User: How can a binder cover a site that mixes aromatic and aliphatic side chains with polar groups, whose water must be displaced? The target is a RING-type domain-containing protein from Bacteroidota, and the binder is a nanobody.

Target sequence: MAEVRIACPKCDWEPDGKPYWSCTCGHVWNTFDTGGRCPACKKQWEWTQCVVHAGGCLAMSPHLDWYRGLDEWLEEEISKIEVIVETS

Starting nanobody: EVQLVESGGGLVQAGESLRLSCAASGSIDDYYGMGWYRQPPGKQREGVAAINVQTGEDYAESVKGRFAISKANAKNTVYLQMNSLRPEDTAVYYCKVWLGRRPYWGQGTQVTVSS

The predicted pose of the binder on its target:
Amino acid sequence: MAEVRIACPKCDWEPDGKPYWSCTCGHVWNTFDTGGRCPACKKQWEWTQCVVHAGGCLAMSPHLDWYRGLDEWLEEEISKIEVIVETS
Amino acid sequence: EVQLVESGGGLVQAGESLRLSCAASGSIDDYYGMGWYRQPPGKQREGVAAINVQTGEDYAESVKGRFAISKANAKNTVYLQMNSLRPEDTAVYYCKVWLGRRPYWGQGTQVTVSS
């Protein structure tokens, strides 16, 4: 089953939905609600800090690396498209 | 290009304090994060403390309550105040900064804590 889950690529900590992340503009939000884009100033955060005090680690990792199983999910979705094209 | 110079290491007795400094090139206001890592003898490098835009200050459990990270923007310097030092804190301490997508490392400073 190809499911995408969100976890730190270094320590496997799973965010709990709370807004741990601040932008340089001062806005605080859950970065995973927006794919790393600050909703206030629109800055795209390509790197995401893990949260030690919530059970994570000190690593800062590429935001996309947090989406575990993404490649497998995309392969599944592409396979559905390829089947449709072949039968049309 | 980022230049980082650590200082303040040395030999101390258990229970004593040290303050490490990391002087950075350019303004540290432009950095997304700054932190301290350490490599104990015969072990892998491990995170100690970080201060960053996204999550603020955070510490490894083994040092929480004893170590404090801070920065002085006017001096382009990040500090690690190390109190109640223990022999297991013996390590080479490295400053690390994040400027955009790239981390940059200092050369390291030796801290040795004798019993």
């Amino acid at each position: 089953m190809a499911e995408v889950r969100i976890a730190c690529p270094k320590c496997d900590w799973e965010p709990d939905g709370k807004p741990y992340w601040s932008c340089t503009c001062g806005h605080v939000w859950n970065t995973f609600d927006t794919g790393g884009r600050c909703p206030a100033c629109k800055k795209q955060w390509e790197w995401t800090q893990c949260v030690v005090h919530a059970g994570g680690c000190l690593a800062m990792s590429p935001h996309l690396d947090w989406y575990r199983g993404l490649d497998e999910w995309l392969e599944e979705e592409i396979s559905k498209i390829e089947v449709i094209v072949e039968t049309s | 290009e980022v230049q980082l110079v650590e200082s303040g290491g040395g030999l101390v007795q258990a229970g004593e304090s040290l303050r490490l400094s990391c002087a950075a090139s350019g303004s540290i206001d432009d950095y997304y994060g700054m932190g301290w890592y350490r490599q104990p003898p015969g072990k892998q490098r491990e995170g100690v403390a970080a201060i960053n835009v996204q999550t603020g200050e955070d510490y490894a459990e083994s040092v929480k309550g004893r170590f404090a990270i801070s920065k002085a923007n006017a001096k382009n310097t990040v500090y690690l105040q190390m109190n109640s030092l223990r022999p297991e804190d013996t390590a080479v301490y490295y400053c690390k900064v994040w400027l955009g997508r790239r981390p940059y490392w200092g050369q390291g400073t030796q801290v040795t804590v004798s019993s």

Model: Burying nonpolar surface generally pays, provided the shapes fit and buried polar groups find new partners. The structures and verdicts here all come from computation, not from measured affinities. Numbering is sequential along each chain, not an antibody scheme. Each variant is made from and compared with the reference, the best design so far.

User: Is binding gained or reduced with Thr55Leu in CDR2?

Model: Reduced, in the prediction. The binder's Thr55 rests against target Gln49. Leucine is larger and has no hydroxyl, but the variant has no reliable pose, so contacts cannot explain the loss in this background.

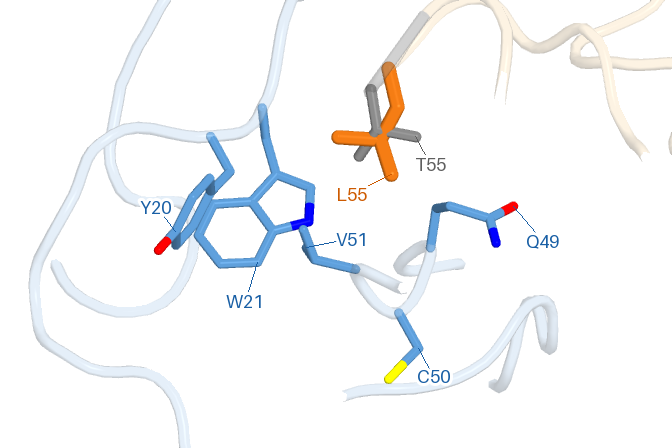
Thr55Leu near target Tyr20, Trp21, Gln49 and Val51, with the old side chain gray, the new one orange and target residues blue. Each close-up shows one of several predicted models, with close polar atoms joined by dashes; the description keeps to bonds found in a majority of the models.

User: Is Arg101Thr in CDR3 harmful or helpful?

Model: Neither, the prediction suggests. Arginine forms a salt bridge with target Glu46, while threonine simply lies against Glu46 and Trp47. The charge pair seems dispensable, or the new contact offsets it. The reference keeps arginine.

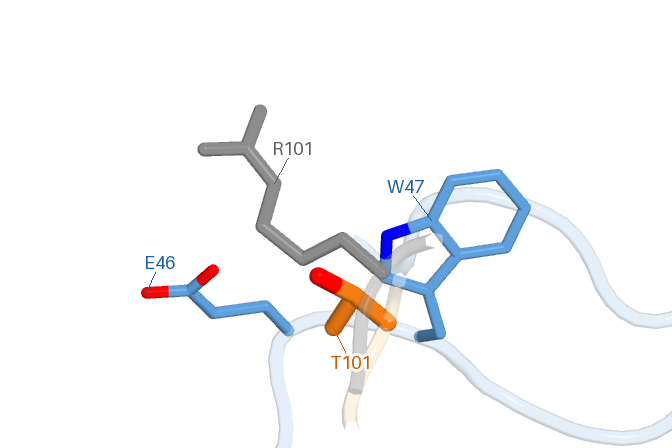
Arg101Thr beside target Glu46 and Trp47.

User: How do Tyr32Leu and Gly33Ser in CDR1, together with Asn52Ser and Thr55Leu in CDR2, affect the favourability of binding?

Model: It is predicted to go up, and this becomes the reference. Binder position 32 leaves target Lys43 and Trp45, giving up a hydrogen bond to the lysine, and meets Met60. The new Ser33 hydrogen-bonds to target Gln49, which the binder's Ser52 touches as asparagine did. Binder Leu55 reaches beyond that glutamine to target Tyr20, Trp21 and Val51, a fitting home for a nonpolar side chain.

The binder's framework Tyr37 also gains a hydrogen bond to the backbone of target Leu58, and binder Asp58 meets target His53. No single replacement can take the credit, though Leu55 evidently depends on its company.

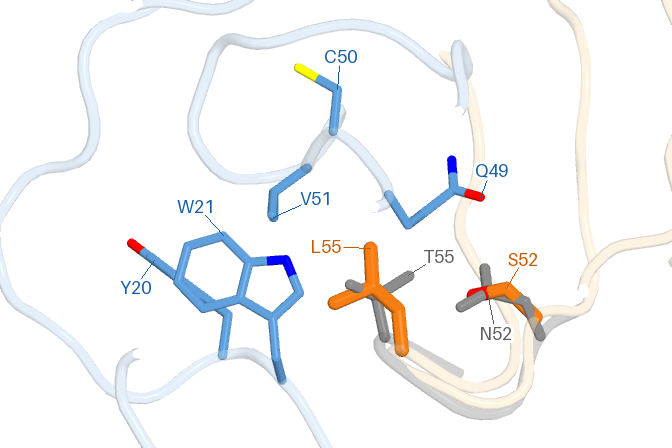
Thr55Leu and Asn52Ser with target Tyr20, Trp21, Gln49 and Val51.

User: Should Trp98Asp in CDR3 keep, gain or lose binding?

Model: It is expected to gain, so Asp98 is carried forward. Tryptophan lies against target Trp47 and Met60, whereas aspartate touches only Met60. The backbone of binder Gly100 now hydrogen-bonds to target Trp47, though binder Gln54 stops packing against target Gln49. With no salt bridge appearing, the benefit may come from a short side chain letting the loop settle.

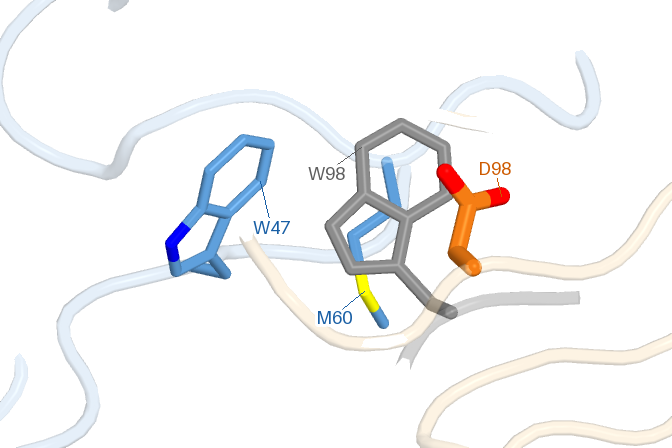
Trp98Asp beside target Trp47 and Met60.

User: Is binding gained or reduced with Ser52Asp?

Model: Greatly reduced, by prediction. The binder's serine sits against target Gln49, and the aspartate variant cannot be placed with confidence. A larger, charged group may be hard to accommodate there.

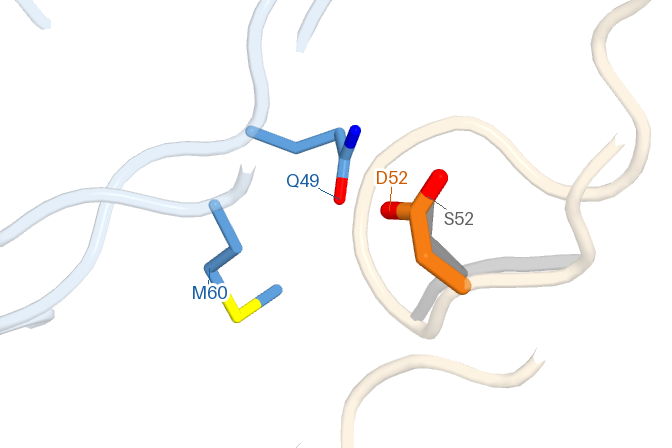
Ser52Asp near target Gln49 and Met60.

User: Is Gln54Ser in CDR2 harmful or helpful?

Model: Very harmful, the model indicates. The glutamine lies against target Trp21 and Trp45 and hydrogen-bonds to the backbone of Trp47 and Gln49, while its own backbone pairs with target Ser22. Serine keeps only the Trp21 contact and that pairing. It is presumably too short to reach the other partners.

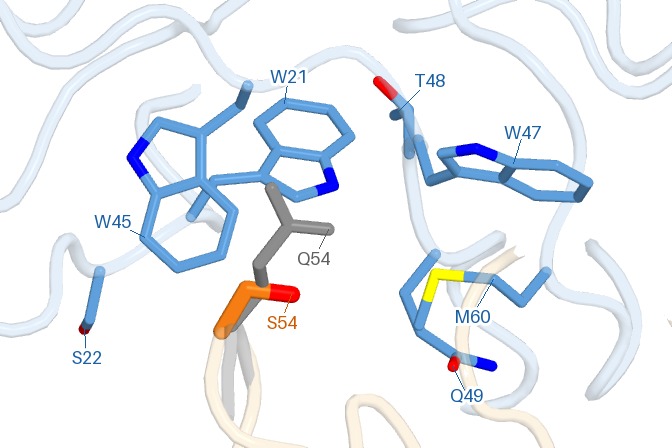
Gln54Ser among target Trp21, Ser22, Trp45, Trp47 and Gln49.

User: How is the favourability of binding affected by Met34Ile in CDR1?

Model: It is predicted to stay about the same. Neither hydrophobic side chain makes lasting contact with the target. Binder Gln54 loses its hydrogen bond to the target's Trp47 backbone, at no evident cost. Methionine stays.

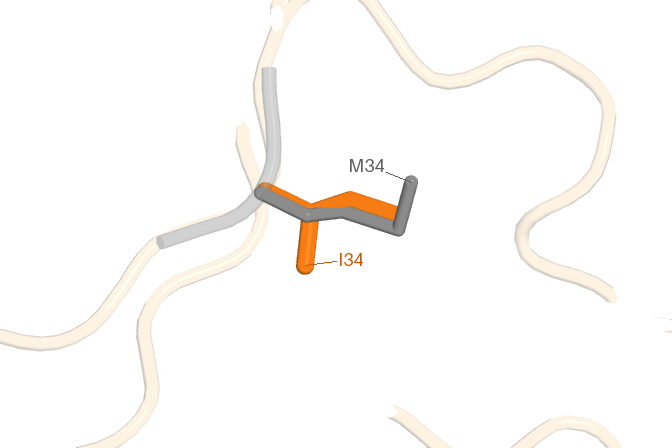
Met34Ile, with no target residue close enough to draw.

User: Would a variant with Leu32Pro, Ala50Ile, Ser52Gly and Arg101Ser keep, gain or lose binding?

Model: It is expected to lose a great deal. In the reference, these binder residues touch target Met60, Leu58, Gln49 and, faintly, Trp47, respectively. No dependable pose emerges for the variant. Proline and glycine alter backbone freedom and isoleucine adds bulk, but their effects cannot be separated.

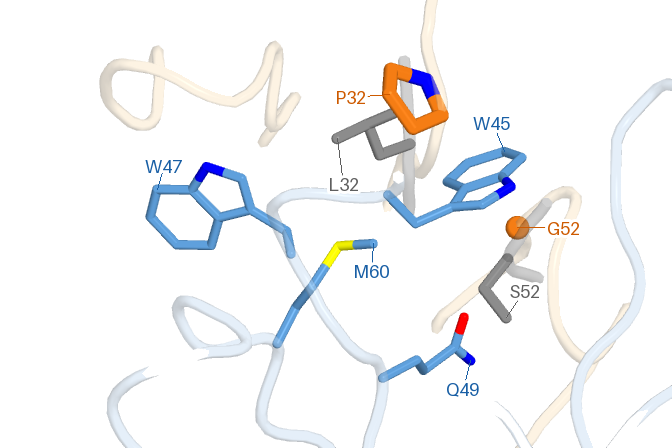
Leu32Pro and Ser52Gly near target Trp45, Trp47, Gln49 and Met60.

User: Is binding gained or reduced with Ser33Gly?

Model: Sharply reduced, in the prediction. Serine hydrogen-bonds to target Gln49 and touches Met60, while glycine only grazes Met60. Binder Leu32 and Val53 pick up contacts with target Trp45 and Thr24, respectively, without making up the loss. This reversion isolates Ser33 and suggests that its hydroxyl matters.

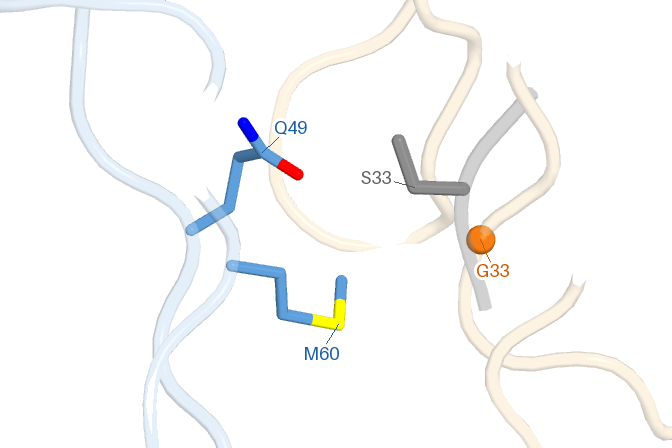
Ser33Gly beside target Gln49 and Met60.

User: Is Arg102Asn in CDR3 harmful or helpful?

Model: Neither, as modelled. Neither residue steadily engages the target, so the charge appears unimportant. Binder Ser33 loses touch with target Met60, and the reference stands.

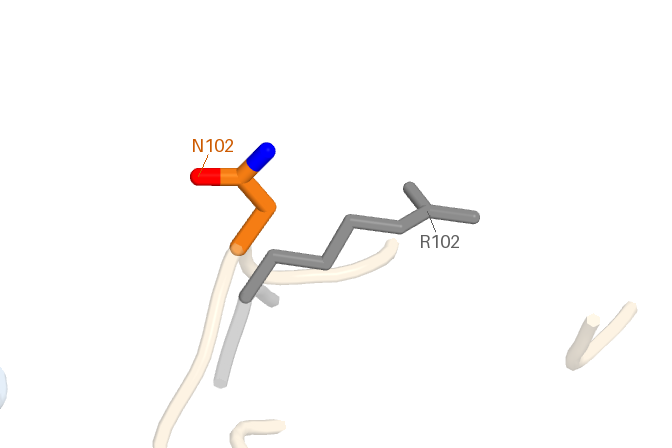
Arg102Asn, with no target residue within drawing range.

User: How does Gly100Pro in CDR3 affect the favourability of binding?

Model: It goes up in the prediction, and Pro100 joins the reference. Glycine's backbone hydrogen bond to target Trp47 gives way to a faint touch, so that bond is not essential. Binder Ser52 switches from packing against target Gln49 to hydrogen-bonding with it, and binder Asp58 reaches target Leu58. The binder's Leu32 and Ser33 leave target Met60. Proline restricts the backbone and may hold the loop in a shape that seats the nanobody better.

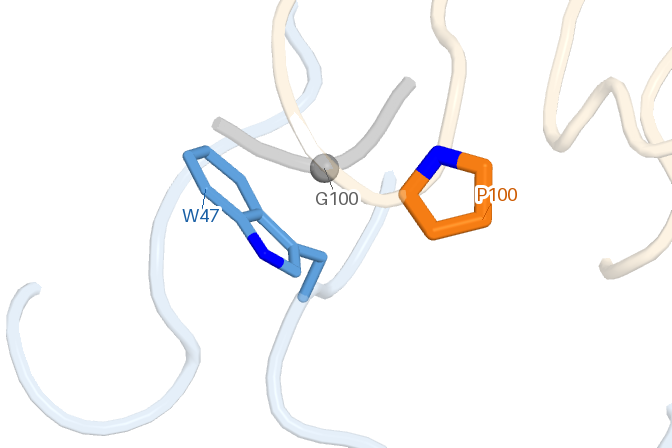
Gly100Pro beside target Trp47.

User: Is Tyr59Pro in CDR2 expected to keep, gain or lose binding?

Model: It is predicted to lose heavily. Tyrosine only brushes target Val52 and His53, and proline just Val52. Yet the binder's Tyr37, Ser52 and Gln54 lose hydrogen bonds to target Leu58, Gln49 and Trp47, respectively. Proline may distort the backbone here, disturbing contacts well beyond its own.

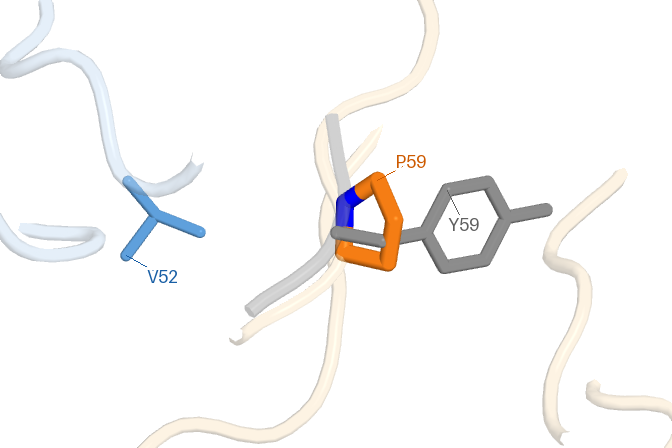
Tyr59Pro near target Val52.

User: Is binding gained or reduced with Gln54Ile?

Model: Much reduced, by prediction. Isoleucine keeps glutamine's contacts with target Trp21, Trp45 and Ser22 and adds Met60, but its side chain cannot hydrogen-bond to the backbone of Trp47 and Gln49. Serine loses those bonds too, so this spot appears to need a polar tip with reach, even among tryptophans.

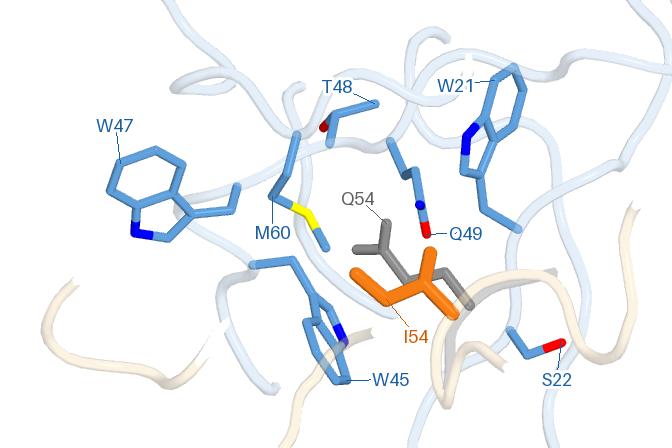
Gln54Ile among target Trp21, Ser22, Trp45, Trp47, Gln49 and Met60.

User: Is Asp98Glu harmful or helpful?

Model: Harmful, the model suggests. Glutamate has the same charge and an extra methylene, yet it only skims target Met60, against which aspartate rests. Binder Ser52 and Gln54 lose hydrogen bonds to target Gln49 and Trp47, respectively. Negative charge alone is evidently not enough, and length seems to matter.

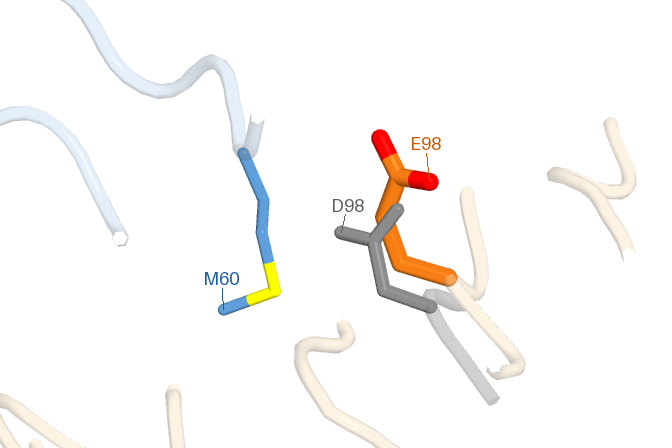
Asp98Glu beside target Met60.

User: How is the favourability of binding affected by Leu55Ala?

Model: It is predicted to go down. Leucine nestles against target Tyr20, Trp21, Gln49 and Val51, whereas alanine loses Trp21 and makes only glancing contacts. The binder's Tyr37 and Ala50 also stop packing against target Leu58, and its Ser52 loses the hydrogen bond to target Gln49. In this background, leucine's nonpolar bulk appears useful.

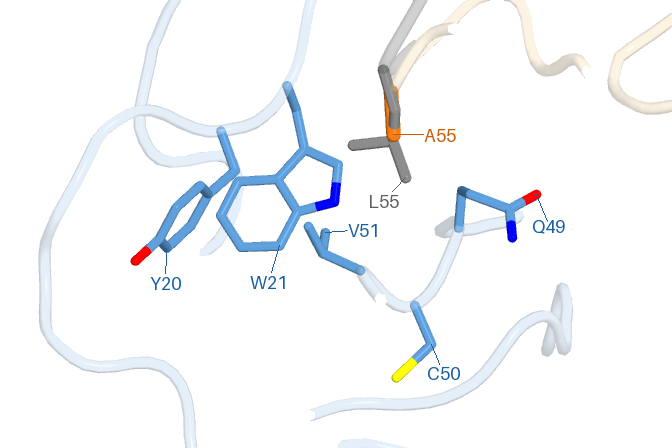
Leu55Ala with target Tyr20, Trp21, Gln49 and Val51.

User: Would Ser52Thr, Gln54Phe, Asp58Asn and Tyr59Phe together keep, gain or lose binding?

Model: A large loss is expected, with no trustworthy pose. In the reference, the binder's Ser52, Gln54 and Asp58 all form hydrogen bonds, the aspartate to the backbone of target Val52 and His53 and to the histidine side chain. Binder Tyr59 is peripheral. Losing the glutamine's amide is a plausible cause, given the other replacements there, but this variant does not isolate it.

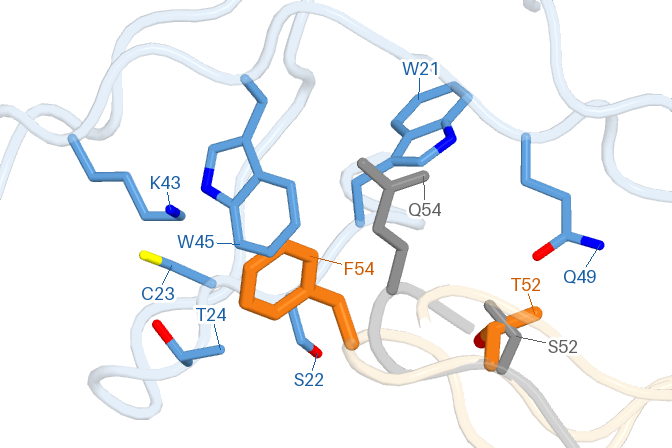
Gln54Phe and Ser52Thr laid onto the reference's pose, near target Trp21, Ser22, Trp45 and Gln49.

User: Is binding gained or reduced with Ser33Ala, Leu55Phe, Asp58Asn and Tyr59Ile combined?

Model: Strongly reduced, in the prediction, and the pose is too uncertain to read. The variant removes the hydroxyl that bonds to target Gln49, enlarges the side chain facing target Tyr20 and Trp21, neutralizes the aspartate at target His53 and swaps a peripheral ring for a branched chain. Any of these could contribute.

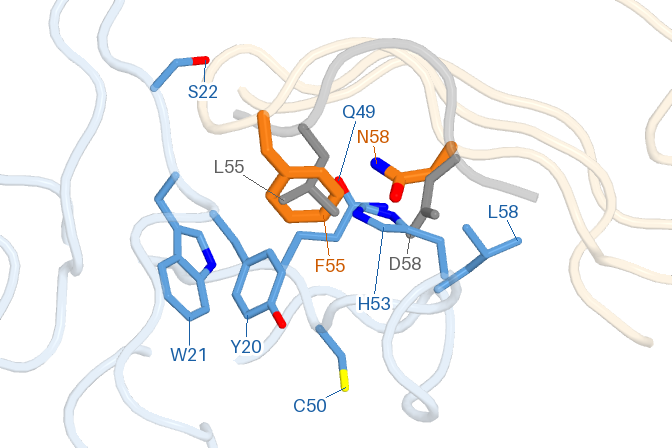
Leu55Phe and Asp58Asn near target Tyr20, Trp21, Gln49, His53 and Leu58.

User: Is Tyr59Trp harmful or helpful?

Model: Harmful, as modelled, though less so than proline. Both rings just brush target Val52 and His53, so the contacts do not explain the loss.

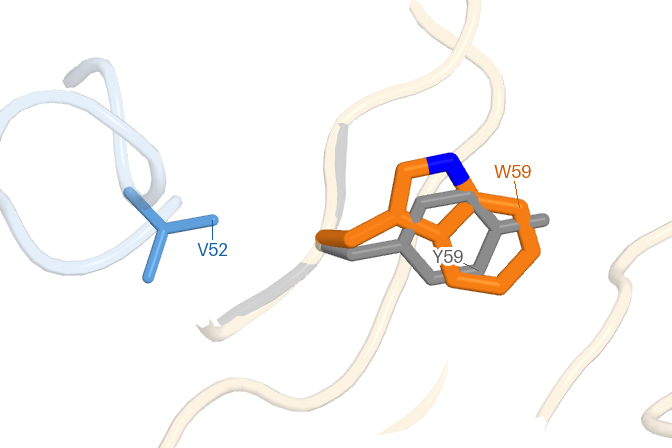
Tyr59Trp near target Val52.

User: How does Asp98Phe affect the favourability of binding?

Model: It goes down in the prediction. Phenylalanine keeps aspartate's contact with target Met60 and adds Trp47, as tryptophan does. Binder Leu32 and Ser33 return to target Met60, but binder Tyr37 and Ala50 stop packing against target Leu58, and binder Ser52 loses its hydrogen bond to target Gln49. A larger side chain here may shift the whole nanobody.

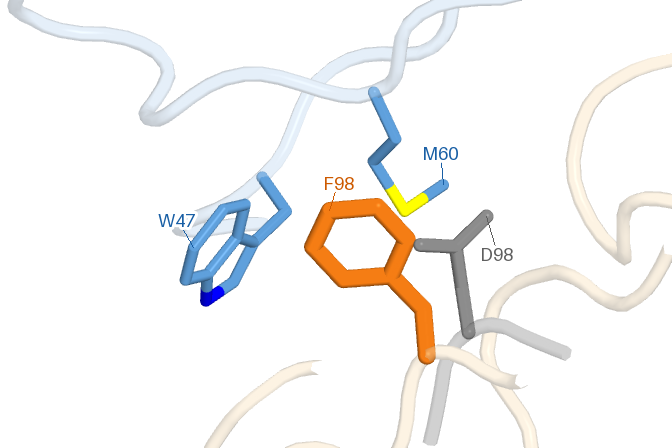
Asp98Phe beside target Trp47 and Met60.

User: Which design is best overall?

Model: The one carrying Tyr32Leu, Gly33Ser, Asn52Ser, Thr55Leu, Trp98Asp and Gly100Pro. Its predicted binding is far better than the start's, and its interface is modelled with confidence.

Final nanobody: EVQLVESGGGLVQAGESLRLSCAASGSIDDYLSMGWYRQPPGKQREGVAAISVQLGEDYAESVKGRFAISKANAKNTVYLQMNSLRPEDTAVYYCKVDLPRRPYWGQGTQVTVSS

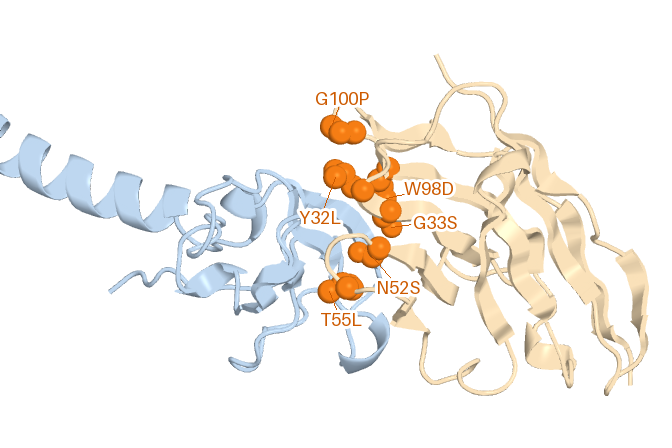
The final complex, with the target pale blue, the binder pale orange and side chains that differ from the start as orange spheres.

User: What does this target want from a binder?

Model: The predictions favor an interface centred on CDR2. Binder position 54 wants glutamine, long enough to lie against target Trp21 and Trp45 and polar enough to bond to the backbone of Trp47 and Gln49. Small hydroxyl side chains at binder positions 33 and 52 suit target Gln49. With those serines and Leu32 in place, leucine at 55 suits target Tyr20, Trp21 and Val51. In CDR3, the predictions favor a short aspartate at 98, beside target Met60, and proline at 100.

Binder Asp58 holds target Val52 and His53, binder Tyr37 and Ala50 meet target Leu58, and binder Val53 meets target Trp45, though none is tested alone. Binder positions 34, 101 and 102 tolerate the single replacements tried.

On the binder, the predictions argue against glycine at 33, aspartate at 52, a short or purely nonpolar side chain at 54, alanine at 55, proline or tryptophan at 59, and longer or aromatic residues at 98. Extra hydrophobic contact does not appear to repay the loss of well-placed hydrogen bonds.